# Reading a nanobody interface on a YCII-related domain

The surface this binder covers is mostly helix, with a pair of glutamates, an arginine and a proline among its side chains, and another arginine on a nearby loop. It belongs to a YCII-related domain-containing protein from a Planctomycetota bacterium, and the binder is a 112-residue nanobody (VHH).

Target: MPYFVVTIEYIQDMSVVEEHTPAHRAFSAGLKERGLLLMSGPFNPRTGGMLLLKAESVNDAVAAFEDDPFKKLDIAKYDIREWIPKVGIELFEQ

Starting nanobody: EVQLVESGGGLVQAGGSLRLSCVASGILYRNGAMAWYRQPPGNERDWVATIRGDNTYYADSVKGRFTVSRDNAKNTLYLQMNSLEPEDTATYYCWDDLRNIWGQGTLVTVSS

The two are predicted to dock like this:
């Protein structure tokens, strides 16, 4: 099953981002419970964040965010790329 | 397991002040965020203030009246509320970003 690196870039003021962060965190926890999200976190400095997904296709990876408050309220821009892990791949293999 | 416990709520006259505390049973990370939200009677939970590292952010309705701060040595988040208005009446909740957990809430009632 393919991996995807998703990056988000905040396009609204940080007070808007902070206001909606708990709802985004709850959404991300839901993706993790469904087995789609492996890990995520903000960049430092906090201009956005990264999510590492496992999905059947790029279209499924895109669709995963349709209920994300940051997507629905246009708080962040999303960039989604399929990622092929090489060095360190043993972390994903059991 | 980390838990958050709010305190300091109560009945106060309009124009008064209160200081809320939120004590964590575990370590608060300096670079993490903590926030205050409030739920007015019969309404949804609204954002009040966030502290992340050294940065603070406020809802427009509380700017200049409320101050969020924390004491990492005491694992405690504070909300100083000044010039209280009846519209500030709500249950106030604290939230920890790192663990995505909420406290139980503390009721603030502002009488006119």
């Amino acid at each position: 099953m393919p991996y995807f690196v998703v990056t988000i870039e905040y396009i609204q003021d940080m007070s808007v981002v902070e206001e909606h962060t708990p709802a985004h965190r709850a959404f991300s926890a839901g993706l993790k419970e469904r087995g789609l999200l492996l890990m995520s976190g903000p960049f430092n400095p906090r201009t956005g964040g990264m999510l590492l997904l496992k999905a059947e296709s790029v279209n499924d990876a895109v669709a995963a965010f349709e209920d994300d408050p940051f997507k629905k309220l246009d708080i962040a821009k999303y960039d989604i790329r399929e990622w092929i892990p090489k060095v360190g791949i043993e972390l994903f293999e059991q | 397991e980390v838990q958050l416990v709010e305190s300091g709520g109560g009945l106060v006259q309009a124009g008064g002040s209160l200081r809320l505390s939120c004590v964590a049973s575990g370590i608060l990370y300096r670079n993490g965020a903590m926030a205050w939200y409030r739920q007015p009677p019969g309404n949804e939970r609204d954002w009040v203030a966030t502290i992340r590292g050294d940065n603070t952010y406020y809802a427009d309705s509380v700017k200049g009246r409320f101050t969020v701060s924390r004491d990492n040595a005491k694992n405690t988040l504070y909300l100083q509320m000044n010039s209280l208005e009846p519209e500030d009446t709500a249950t106030y909740y604290c939230w920890d970003d790192l663990r995505n957990i909420w406290g139980q809430g503390t009721l603030v009632t502002v009488s006119s």

Residues are numbered sequentially along each chain, with no antibody numbering scheme. All structures and binding outcomes here are computed predictions, and none comes from an assay.

In the starting model, the binder's CDR2 meets the target's Met14, Ser15, Glu18 and Arg46, while CDR3 meets Thr21, Pro22 and Arg25. The framework joins in: the binder's Trp47 lies against the target's Ser15 and Glu19, its Tyr37 hydrogen-bonds to the backbone of Glu19, and both Tyr37 and Trp102 rest on the target's Pro22.

Each mutant makes one change to the best design so far and is compared with it.

## Where CDR2 and CDR3 meet the helix

We begin with T50L, at a CDR2 threonine that sits against the target's Glu18. Taken on its own, T50L appears to weigh heavily against binding in the prediction. The mutant has no dependable docked structure, so there are no new contacts to read. Leucine is larger and has no hydroxyl, which may suit a spot beside a charged side chain poorly. Thr50 stays.

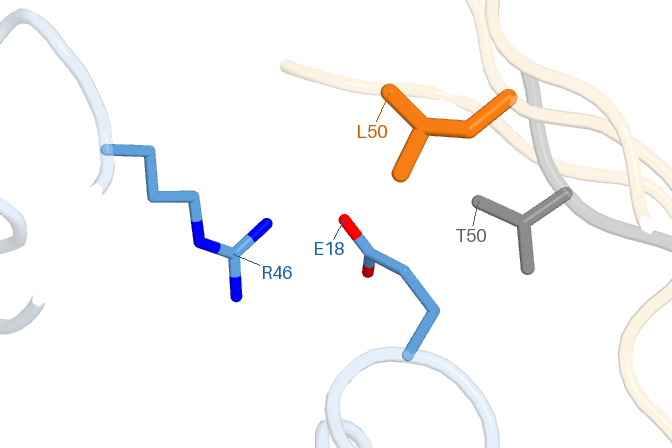
The T50L site near target Glu18 and Arg46, with the old side chain in gray, the new one in orange and target residues in blue. Each close-up shows one of several predicted models, with close polar atoms joined by dashes; some don't hold up in repeat predictions, and the text doesn't count them.

R99F replaces a CDR3 arginine that makes no lasting contact with the target. With this change, the binder is predicted to bind better, and the mutant becomes the best design so far. Phe99 also stays clear of the target, but the backbone hydrogen bonds from the binder's Asp97 and Leu98 to target Arg25 disappear, and the binder's Arg52 now lies near that same arginine. These shifts don't explain the gain. Removing a positive charge from a loop facing Arg25 might help, as might a change in loop shape.

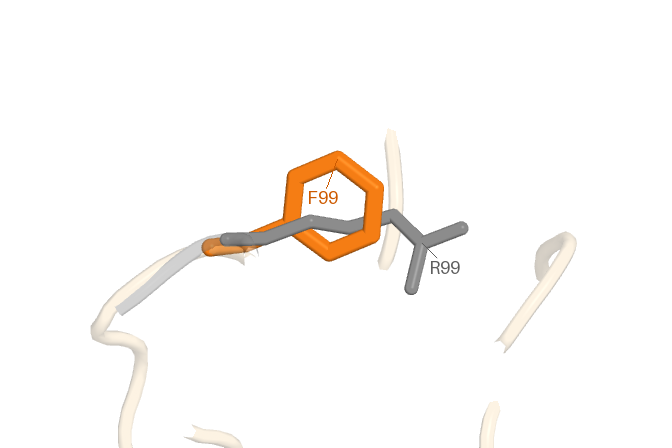
A close-up of R99F, with no target residue near enough to be drawn.

W95Y alters a CDR3 tryptophan that, in the best design so far, lies over the target's Thr21 and Pro22. The predicted change in binding is a large decrease, and the complex can no longer be modelled with confidence. Proline rings stack well on aromatic faces, and the smaller tyrosine probably covers this patch less fully than tryptophan's fused rings. Trp95 is kept.

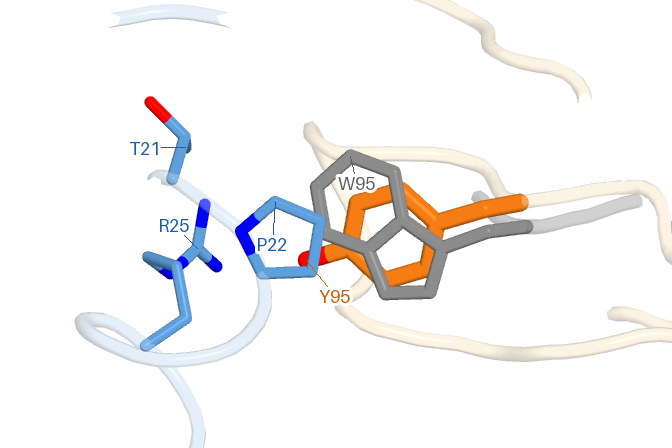
The W95Y change beside target Thr21, Pro22 and Arg25.

## CDR2 along Met14, Ser15 and Glu18

T50A trims the binder's threonine beside target Glu18 down to a methyl group. By itself, this is predicted to strongly disfavor binding, and no reliable arrangement of the two proteins emerges. With both a larger and a smaller nonpolar residue faring badly, the position seems to need threonine's particular shape, its hydroxyl, or both. The design keeps Thr50.

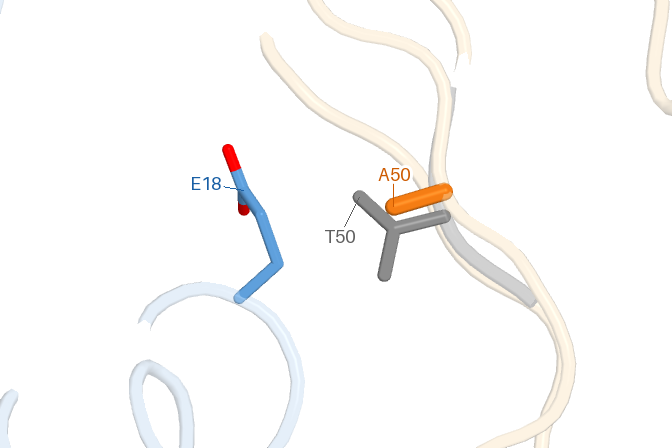
The T50A change next to target Glu18.

Y57T replaces the CDR2 tyrosine that stretches across the target's Met14, Ser15 and Glu18. Here the binder ends up with far weaker predicted binding, and its placement on the target is uncertain. Threonine retains a hydroxyl but probably lacks the reach and flat surface to cover this much helix. The change is dropped.

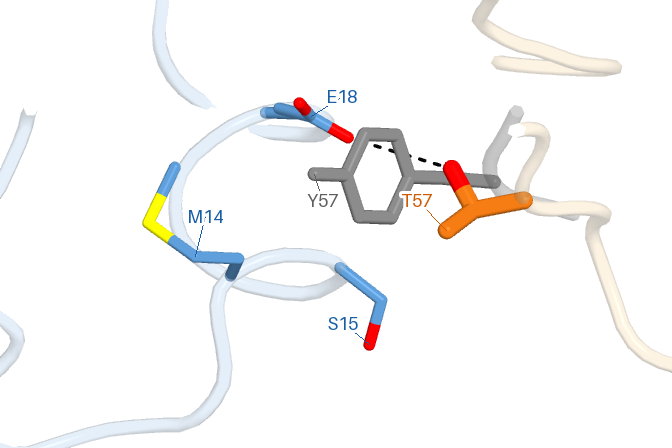
The Y57T change with target Met14, Ser15 and Glu18.

R52N changes a CDR2 arginine that touches the target's Glu18 and forms a salt bridge with it. This arginine also touches target Arg46 and sits close to the positive charges of both Arg46 and Arg25. The computed effect on binding is a steep decline, with no trustworthy model of the complex. Asparagine removes the like-charge pairings but also the salt bridge, which suggests that the link to Glu18 is worth more than any repulsion costs. Arg52 remains.

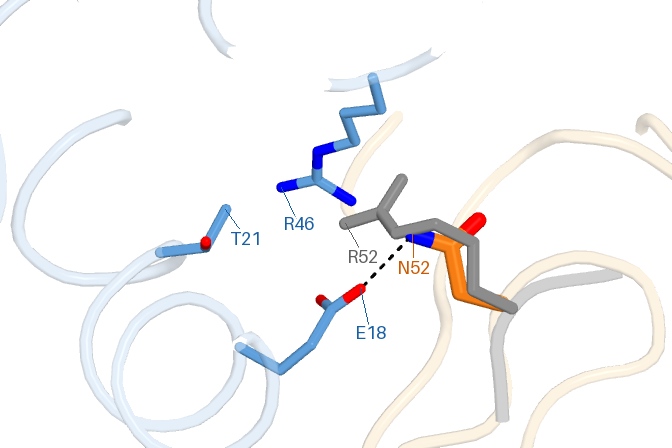
The R52N change among target Glu18, Thr21 and Arg46.

Y57D puts aspartate in place of the binder's ring over target Met14, Ser15 and Glu18. On its own, it appears highly unfavorable for predicted binding, and the nanobody finds no well-defined position. As with threonine, the likely cost is lost surface, perhaps compounded here by a negative charge near Glu18. Tyr57 is retained.

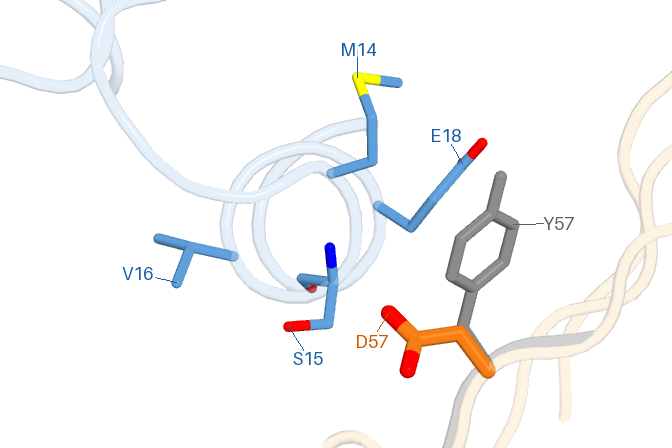
The Y57D mutant laid onto the earlier design's pose, with target Met14, Ser15, Val16 and Glu18.

## CDR1 and the CDR3 side facing Arg25

A33G removes the methyl group from a CDR1 alanine that has no consistent contact with the target. As for the outcome, the binder is expected to bind better, and Gly33 joins Phe99 in the best design so far. The glycine makes no regular contact either, so the interface offers no direct explanation. It may give the backbone or neighboring side chains more room to settle.

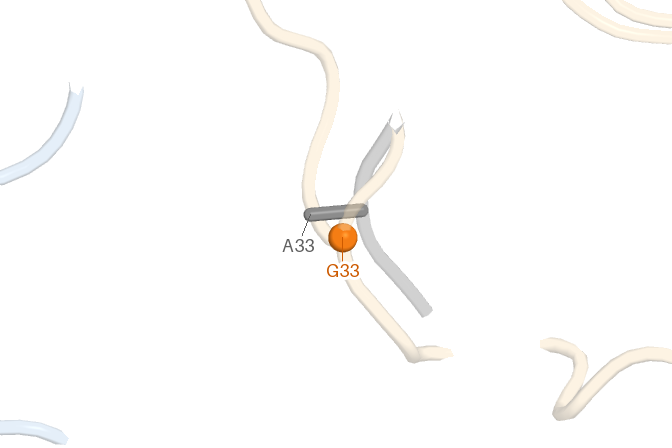
A close-up of A33G, where no target residue is close enough to show.

N100S shortens a CDR3 asparagine that rests against the target's Arg25. Predicted binding goes up, and the change is carried forward with Phe99 and Gly33. Ser100 only grazes Arg25, so the gain comes with less contact at this position. One reading is that a smaller neighbor leaves the arginine better placed for its salt bridge with the binder's Asp97.

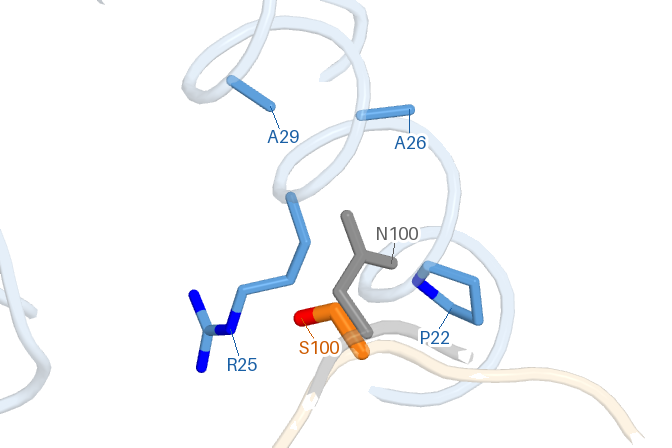
The N100S change near target Pro22, Arg25, Ala26 and Ala29.

D97G takes away the CDR3 side chain that forms that salt bridge with target Arg25. Taken alone, it is predicted to be very damaging to binding, and the models give no credible complex. Glycine leaves no carboxylate to pair with the arginine and may also loosen the loop. Asp97 stays.

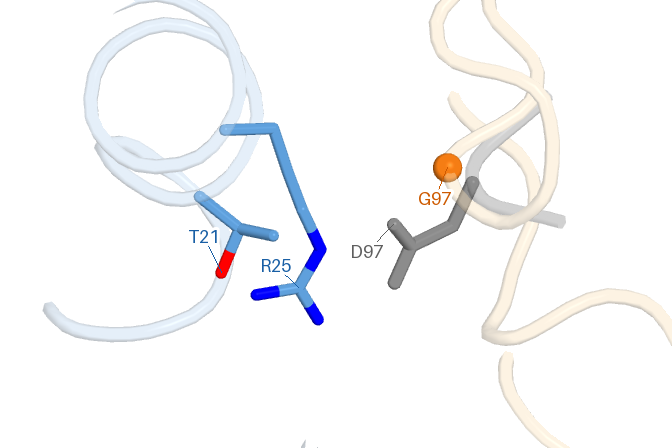
The D97G mutant overlaid on the earlier design's pose, with target Thr21 and Arg25.

S100D puts an acid in place of the binder's serine that brushes target Arg25. This time the binder ends up binding worse in the prediction. Asp100 presses against Arg25, and the backbone hydrogen bond from the binder's Asp97 to that arginine returns, but the new acid forms no salt bridge. Asparagine and aspartate are similar in size, both lean on Arg25, and both trail serine, so a small side chain seems to suit this spot. Ser100 is kept.

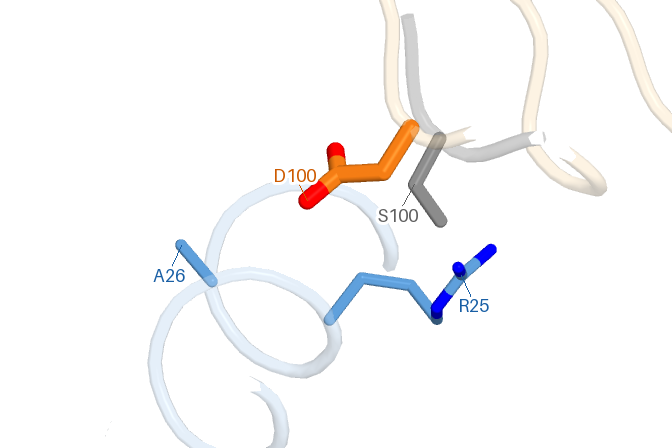
The S100D change beside target Arg25 and Ala26.

D97N turns the binder's salt-bridge partner for target Arg25 into a neutral amide. The modelled result is a large drop in binding, with no secure docking position. Asparagine is nearly the same size and shape as aspartate, so this mutant points more directly than glycine does to a need for the negative charge. The change is set aside.

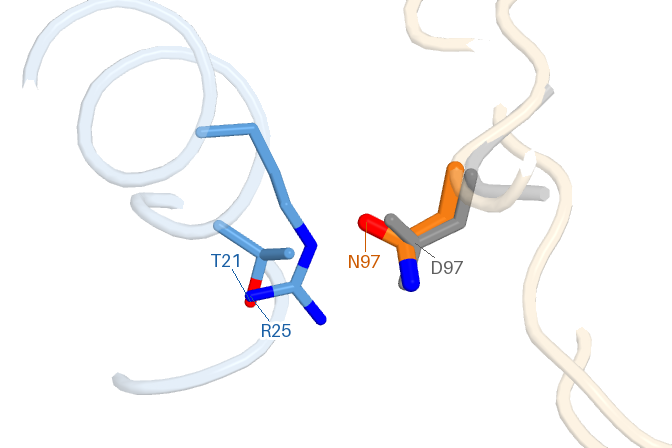
The D97N mutant placed on the earlier design's pose, with target Thr21 and Arg25.

Y29F removes the hydroxyl from a CDR1 tyrosine that has no sustained contact with the target. In isolation, it appears to be about neutral for predicted binding. Phe29 likewise stays off the target, so the hydroxyl probably has little to do at the interface. The best design so far keeps Tyr29.

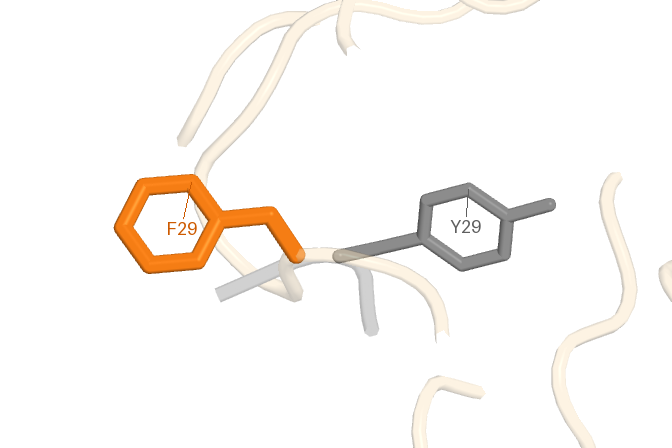
A close-up of Y29F, with no target residue within drawing distance.

D97E lengthens the binder's acid opposite target Arg25 by one carbon. With glutamate there, the binder is predicted to bind much worse, and the modelled complex is too uncertain to interpret. Charge alone is evidently insufficient. Together, the glycine, asparagine and glutamate mutants suggest that the site needs a carboxylate held at aspartate's distance from the backbone. Asp97 remains in place.

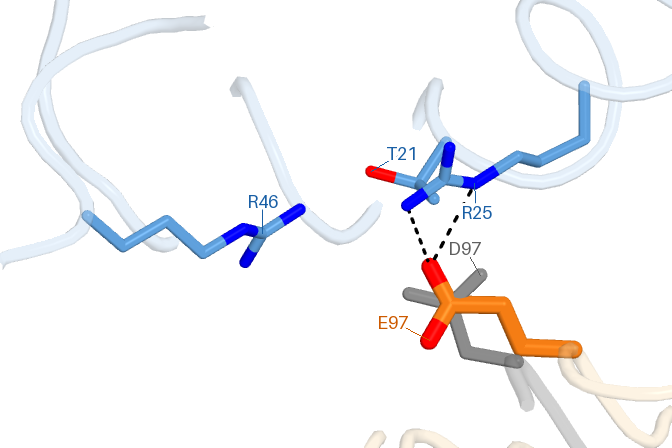
The D97E change with target Thr21, Arg25 and Arg46.

## CDR2 and the neighboring framework

Y57M swaps the binder's tyrosine across target Met14, Ser15 and Glu18 for a flexible, nonpolar chain. Computed binding falls sharply, and the change is not kept. Met57 holds on to Met14 but loses Ser15 and Glu18, and the binder's Arg52 no longer nestles against Glu18.

The framework contacts shift too. The binder's Tyr37 loses its hydrogen bond to the backbone of target Glu19, while its Trp47 gains a backbone hydrogen bond with Glu19 and touches Glu18. The binder's Asp46 comes close to the like charge of Glu19. Since threonine, aspartate and methionine all do poorly, the broad tyrosine side chain probably helps seat the whole nanobody on the helix.

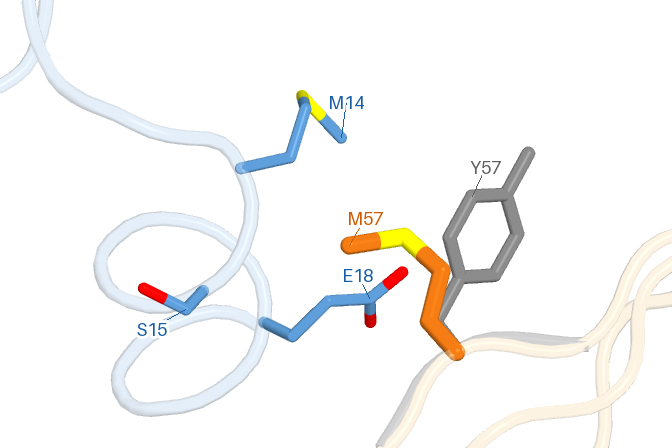
The Y57M change, with the old binder laid onto the new pose and target Met14, Ser15 and Glu18 shown.

R52W puts a bulky aromatic in place of the binder's arginine that pairs with target Glu18 and touches Arg46. Considered alone, it is predicted to hurt binding severely, and it yields no convincing bound structure. Tryptophan offers plenty of surface but, like asparagine, has no positive charge for Glu18. Arg52 is retained.

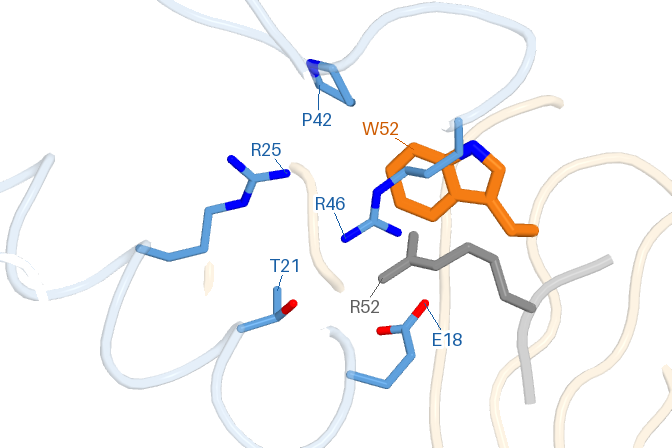
The R52W change amid target Glu18, Thr21, Arg25, Pro42 and Arg46.

R52D reverses the charge of the same binder residue, which bridges to target Glu18 and lies near Arg25 and Arg46. The binder ends up far worse in predicted binding, so Arg52 stays. Asp52 pairs with neither target arginine and only skims the target's Pro42. The binder's Tyr57 slips off Met14 and Ser15, and the framework shifts as it does in Y57M: Tyr37 loses its bond to Glu19, Trp47 gains its contacts with Glu18 and Glu19, and Asp46 approaches Glu19. All three replacements at position 52 give up the salt bridge to Glu18, the likeliest shared cause of their losses.

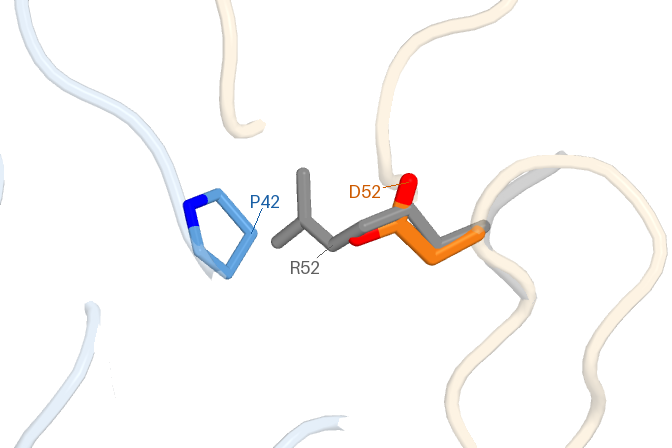
The R52D change, with the old binder laid onto the new pose and target Pro42 shown.

## The assembled interface

The best design overall is A33G + R99F + N100S. It is predicted to bind far better than the starting nanobody, although confidence in its modelled interface is only moderate.

Final nanobody: EVQLVESGGGLVQAGGSLRLSCVASGILYRNGGMAWYRQPPGNERDWVATIRGDNTYYADSVKGRFTVSRDNAKNTLYLQMNSLEPEDTATYYCWDDLFSIWGQGTLVTVSS

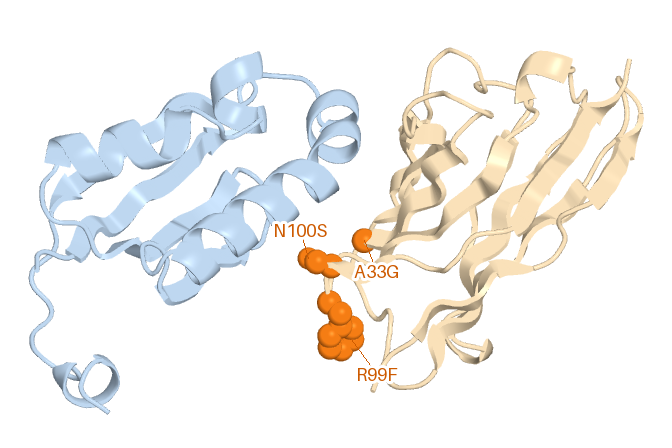
The whole final complex, with the target in pale blue, the binder in pale orange and the side chains that differ from the start as orange spheres.

## What this target wants from a binder

The predictions favor a salt bridge to each of two opposite charges on the target's helix. Its Glu18 wants the binder's Arg52, even with other arginines nearby, and its Arg25 wants the binder's Asp97, with both charge and length intact.

Around those pairs, they favor broad aromatics on the binder: Tyr57 across the target's Met14, Ser15 and Glu18, and Trp95 over Thr21, Pro22 and Arg25. Beside Glu18, the binder's Thr50 is preferred to either leucine or alanine. Framework residues Tyr37, Trp47 and Trp102 complete the modelled interface, though no mutant tests them.

The predicted gains lie at binder positions with little or no final contact: glycine at 33, phenylalanine at 99 and a small serine at 100. The models argue against shrinking the tested aromatics, disturbing either salt bridge, or adding an acid at position 100 simply because the target's Arg25 is close.